# Reading a minibinder interface on a Leptospira STAS domain protein

Our target is a STAS domain-containing protein from Leptospira.

Target sequence, possibly one domain of the protein: MQQLQESTIYPDKNSFRIEFRRNICSVETEEIQEILSQIREIRPDNVILDMTPVVAIPLMVLNRILKLISELKKDQIQVSEVKLSEGLQLVFSKLKINLG

Starting binder, 84 residues: SKEEIKKRLEAMYQLDFELYVEELEKFPKSDRAFEAFAEFSRMLRNADEKDPSPKVKEIRKKMLDYVKKKYPDRLDEFLKIVNQ

The two are predicted to dock like this:
């Protein structure tokens, strides 16, 4: 378990988990790059993105998280689960965000 | 250009405000949604201090007015979070 500024990561070879804090309003590029660097080094079988604490999120932060997912796909690292709160599920539906 | 980037950011903040309001309207008793609303207003305050914006000031006023109208008994709590 490693606590970063806006996230907590649980490095693991089988299932690398990332949990964002509730009420997240920003995330620095350096924090995203640190997460990517650790995932690229470990090359876990799965990545789990846990956003269940997040009921609302600024679009700029959402875009950075979507970019993180996109970078993992380019690296052929499986994002096996993106956990969303009920509120974020509605936002994803309204914005037509498709994680599939 | 920097001006175009700033205008896009301001447009995103306006849409953000609308989404945060929508969350509160769907979950009006949610302390998590109220706390998130207040923390977003604090983020806008910090952004306006670094790069002053009439649009950001307008959004912050709308957020304050929303709390005064819909959550008057929690106004002090809102301001405490925003001013952290």
């Amino acid at each position: 378990m490693q606590q970063l500024q806006e996230s907590t990561i649980y490095p693991d070879k089988n299932s690398f988990r990332i949990e964002f804090r509730r009420n997240i309003c920003s995330v620095e590029t350096e924090e995203i790059q640190e997460i990517l660097s650790q995932i690229r080094e470990i090359r876990p079988d799965n990545v789990i993105l846990d956003m269940t604490p997040v009921v609302a999120i600024p679009l700029m932060v959402l875009n950075r998280i979507l970019k993180l997912i996109s970078e993992l796909k380019k690296d052929q690292i499986q994002v096996s689960e993106v956990k969303l709160s009920e509120g974020l599920q509605l936002v994803f539906s309204k914005l037509k965000i498709n994680l599939g | 250009s920097k001006e175009e980037i700033k205008k896009r950011l301001e447009a995103m903040y306006q849409l953000d405000f609308e989404l945060y309001v929508e969350e509160l309207e769907k979950f009006p008793k949610s302390d998590r949604a109220f706390e998130a609303f207040a923390e977003f207003s604090r983020m806008l305050r910090n952004a306006d201090e670094k790069d002053p914006s009439p649009k950001v000031k307008e959004i912050r006023k709308k957020m304050l007015d929303y709390v005064k109208k819909k959550y008057p008994d929690r106004l002090d709590e809102f301001l405490k979070i925003v001013n952290q």

The target's site combines loops, including R22 to C25 and V55 to P58, with helical positions such as L59, M60, E86, V91 and K94. The binder faces it with two helices. Every structure and binding outcome here is computed, not measured.

Each design mutates the baseline, meaning the best binder so far.

## 1. E39L

Binder E39, in helix 2, forms a salt bridge with target R21 and both touches and hydrogen-bonds to target N23. How would you rate E39L: helps, hurts, or neutral?

Result: It hurts predicted binding badly, and no reliable pose emerges. Leucine probably suits these polar neighbours poorly. We keep the starting binder.

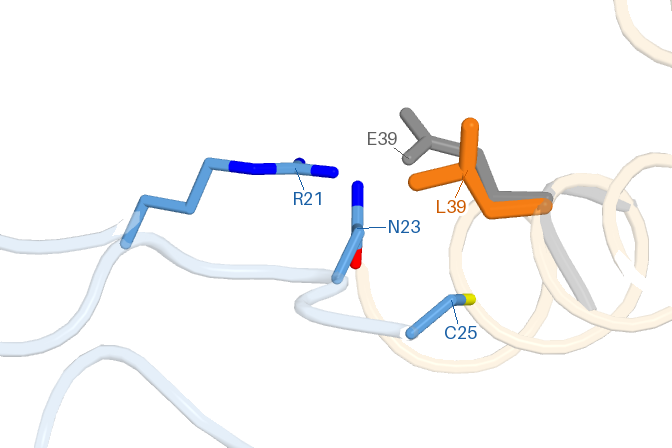
E39L overlaid on the baseline pose, with the old side chain gray, the new one orange, and target R21, N23 and C25 blue. Here and below, any dashes link polar atoms that lie close in one sampled model; a bond that most other predictions lack is treated as absent in the text.

## 2. E23I

Binder E23, in helix 1, only grazes target V55 and G87. A quick check on E23I: gain, loss, or wash?

Result: A predicted gain, and E23I joins the baseline. Isoleucine rests against target A56, G87 and V91, while binder L19 and E22 add packing with target L95 and K94, respectively. This nonpolar patch likely prefers a hydrocarbon to a charge.

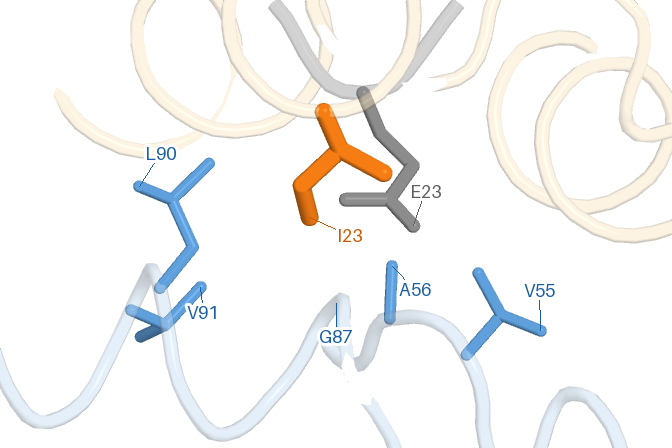
E23I beside target V55, A56, G87, L90 and V91.

## 3. F27R

Binder F27, in a loop, lies against target E86. Say we introduce F27R: gain, loss, or no real change?

Result: A gain in modelled binding, so F27R carries forward. Arginine forms a salt bridge with target E86, plausibly a better match than an uncharged ring. Elsewhere, binder Y20 gains a hydrogen bond to the target I57 backbone, though binder L19 and I23 give up some packing.

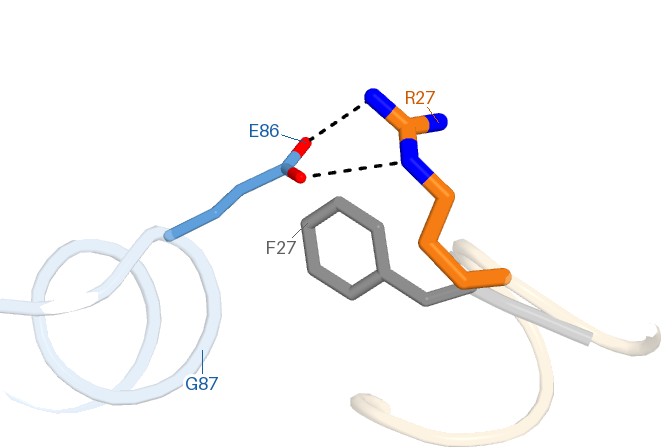
F27R beside target E86 and G87.

## 4. D16F

Binder D16, in helix 1, touches target P58 and L59 and hydrogen-bonds to the latter's backbone. Could D16F give a tighter hold?

Result: No, the predicted hold is far looser, with no dependable pose. Phenylalanine cannot make that hydrogen bond, and its bulk may add crowding. D16 stays.

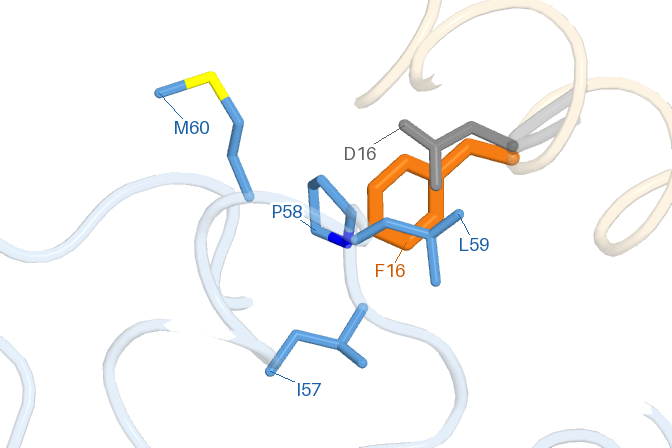
D16F overlaid on the baseline pose near target I57, P58, L59 and M60.

## 5. F40E

Binder F40, in helix 2, leans on target P58. How does predicted affinity change with F40E?

Result: Predicted affinity falls sharply, and the binder's placement becomes uncertain. Aromatic rings pack well against proline, whereas glutamate would probably bury an unpaired charge. We keep F40.

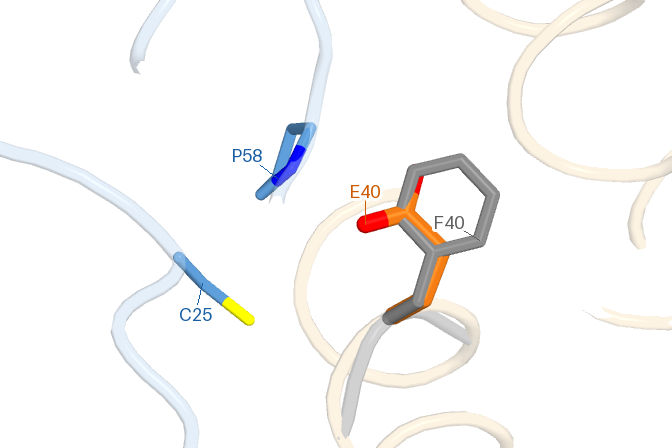
F40E overlaid on the baseline pose near target C25 and P58.

## 6. M43I

Binder M43, in helix 2, contacts target C25 and P58. Does M43I help, hurt, or make no difference?

Result: It hurts greatly in the prediction, so M43 stays. Isoleucine merely brushes target I24 and P58, and binder Y20 and F40 both lose their packing against that proline. The shorter, branched side chain apparently lacks methionine's reach and flexibility.

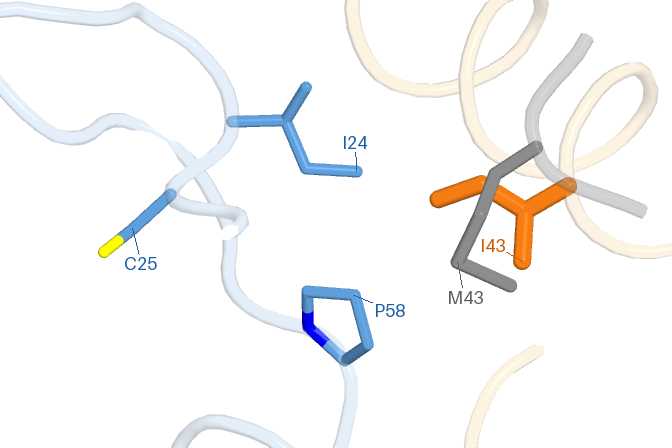
M43I beside target I24, C25 and P58.

## 7. K26I

Binder K26, in helix 1, makes only glancing contact with target E86 and L90. Is K26I a gain, a loss, or a wash?

Result: A large predicted loss, so we keep K26. Isoleucine does settle against target L90, but binder L19 loses contact with target L59. Removing a positive charge near target E86 may also matter, though the contacts do not fully explain the drop.

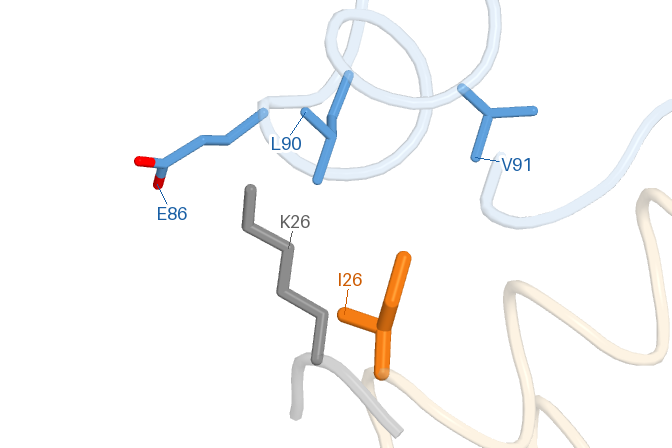
K26I beside target E86, L90 and V91.

## 8. L19P/R27Y

Binder L19, in helix 1, touches target L59, V91 and K94, while binder R27 pairs with target E86. Suppose we make L19P/R27Y: what happens to binding?

Result: A heavy computed loss, with no trustworthy pose, and the baseline stands. Proline probably disrupts the helix, and tyrosine cannot keep the salt bridge, but we cannot separate their effects.

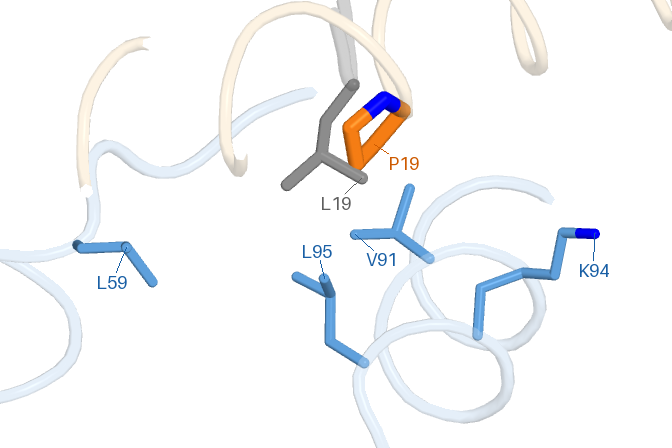
L19P beside target L59, V91, K94 and L95.

## 9. Y20H/E39N

Binder Y20, in helix 1, covers target A56, I57 and P58 and hydrogen-bonds to the target I57 backbone. Binder E39 now simply rests against target N23. Could Y20H/E39N tighten the hold?

Result: No, the modelled hold is looser, and neither mutation is kept. Both new side chains only skim the target, although binder L19 and A36 gain contacts with target L95 and A56, respectively. Losing tyrosine's packing and hydrogen bond is a plausible cause, but E39N may contribute.

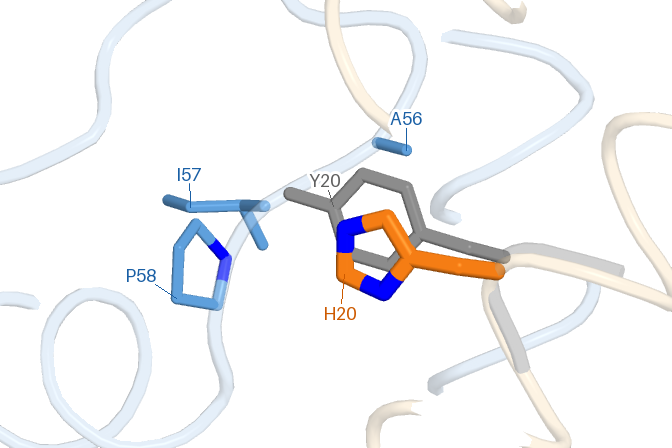
Y20H beside target A56, I57 and P58.

## 10. D16I

Return to binder D16, lying against target P58 and L59 with its hydrogen bond to the target backbone. What does D16I do to predicted affinity?

Result: Predicted affinity drops steeply, no convincing pose appears, and D16 remains. Two differently shaped hydrophobic residues now fare poorly here, suggesting that aspartate's hydrogen bond matters.

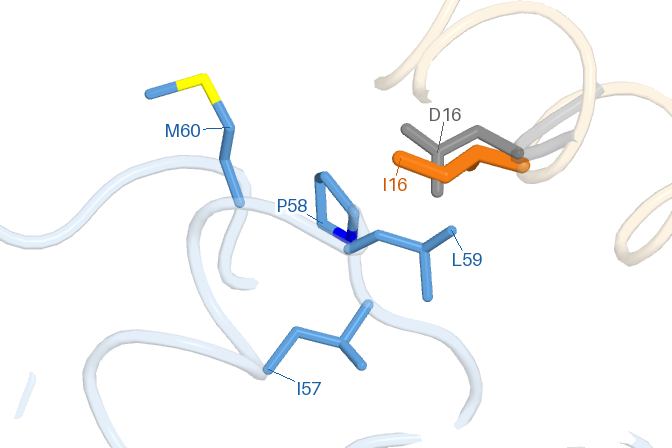
D16I overlaid on the baseline pose near target I57, P58, L59 and M60.

## 11. Y20H/E39Q

Binder Y20 still spans target A56 to P58, and binder E39 touches target N23. Would you rate Y20H/E39Q helpful, harmful, or neutral?

Result: Harmful to predicted binding, so the baseline holds. Histidine again makes only faint contact. Glutamine reaches target C25, and binder L19, K26 and A36 add packing. The shared Y20H is the natural suspect in designs 9 and 11, but neither isolates it.

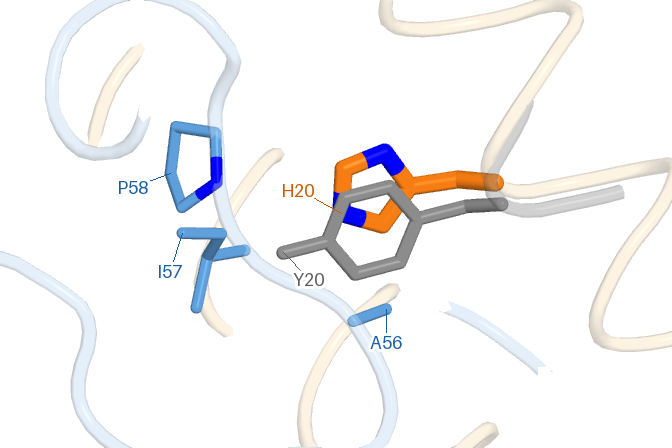
Y20H with target A56, I57 and P58.

## 12. L15F

Binder L15, in helix 1, sits against target L59. A quick call on L15F: gain, loss, or wash?

Result: A large predicted loss, with the binding pose in doubt. Both residues are hydrophobic, so the likely problem is the ring's size or shape. L15 stays.

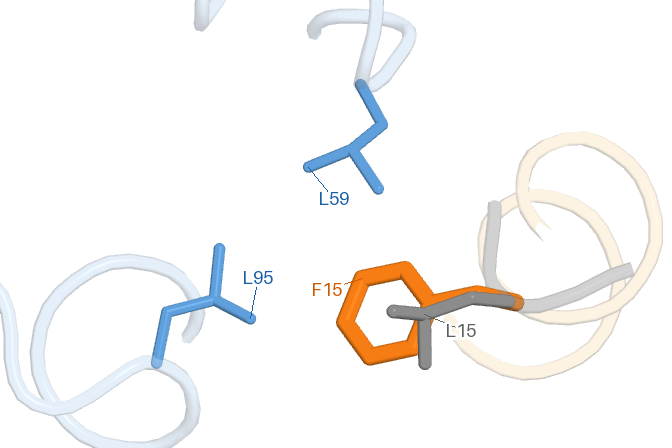
L15F beside target L59 and L95.

## 13. A36F

Binder A36, in helix 2, lightly touches target N23 and A56. Say we build in A36F: gain, loss, or little change?

Result: A severe loss in modelled binding, and no reliable pose. There is probably too little room for a ring against the target's loops. We keep A36.

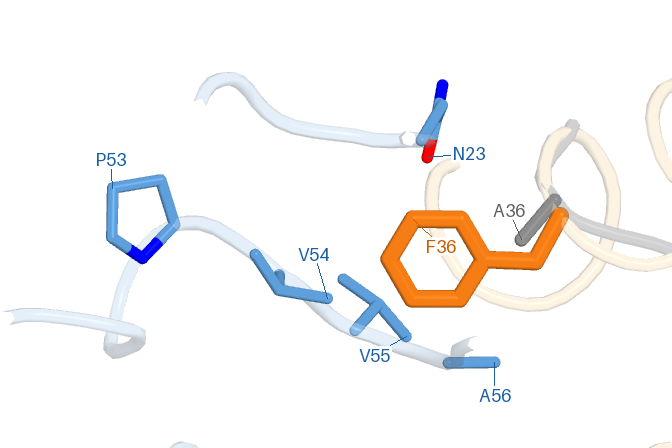
A36F overlaid on the baseline pose near target N23 and P53 to A56.

## 14. A36T

Threonine adds less bulk to binder A36, beside target N23 and A56. Could A36T give a firmer hold?

Result: No, the predicted hold is far weaker, again without a settled pose. Even a modest branch may be too much, and threonine also favors helices less than alanine does. A36 remains.

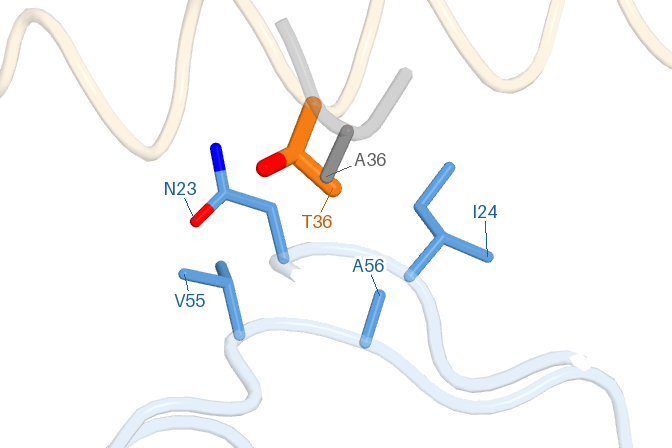
A36T beside target N23, I24, V55 and A56.

## 15. E39H/D51S

Binder E39 contacts target N23, while binder D51, in a loop, has no consistent target contact. How does predicted affinity respond to E39H/D51S?

Result: Predicted affinity rises, and both mutations enter the baseline. Histidine keeps the contact with target N23, and serine finds no steady partner on the target. The pair removes two negative charges, but the contacts do not explain the gain, and neither mutation can be credited alone.

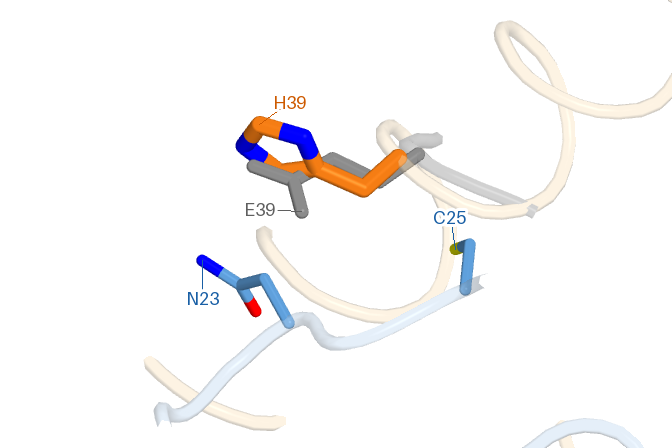
E39H beside target N23 and C25.

## 16. L15F/H39L

Binder L15 meets target L59, and binder H39 meets target N23. Your rating for L15F/H39L: helps, hurts, or neutral?

Result: It hurts predicted binding badly, and neither mutation is kept. The new side chains retain those contacts and add target L95 and C25, respectively. However, binder L19 loses target L59, and binder I23 loses target G87. The new packing may disturb the surrounding fit, and each of these new residues also fares poorly alone in an earlier baseline.

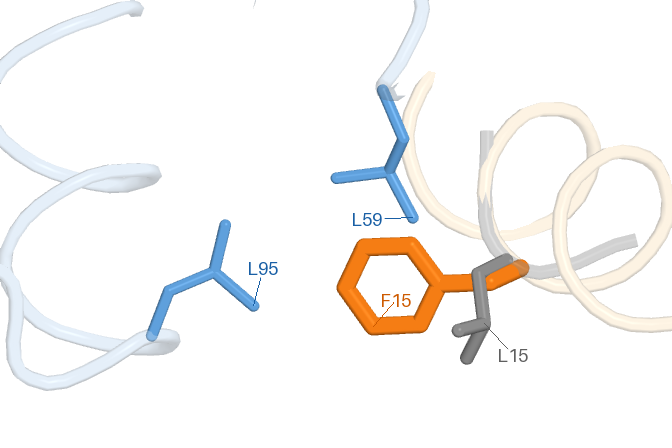
L15F with target L59 and L95.

## What does this target want?

The best binder is design 15, carrying E23I/F27R/E39H/D51S. It ranks far above the start, with a confidently predicted interface.

Final sequence: SKEEIKKRLEAMYQLDFELYVEILEKRPKSDRAFEAFAHFSRMLRNADEKSPSPKVKEIRKKMLDYVKKKYPDRLDEFLKIVNQ

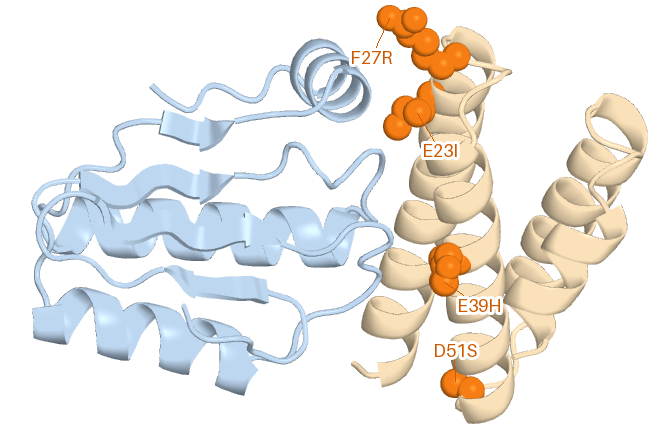
The final complex, with the target pale blue, the binder pale orange, and side chains that differ from the start as orange spheres.

Along binder helix 1, the predictions favor hydrophobic L9, M12, L15 and L19 around target L59 and M60, with binder I23 against target A56 and G87. Binder D16 and Y20 add hydrogen bonds to the target backbone, while binder E22 and loop residue R27 match the charges of target K94 and E86.

Along helix 2, they favor small A36, whose backbone hydrogen-bonds to target N23, and a polar residue such as histidine at 39. Aromatic binder F40 suits target P58, and flexible binder M43 reaches target C25.

They argue against hydrophobic replacements at binder positions 16, 26 and 39, extra bulk at 15 or 36, negative charge at 40 and branching at 43. Proline at 19 and histidine at 20 also look unfavorable, though that evidence comes only from paired mutations.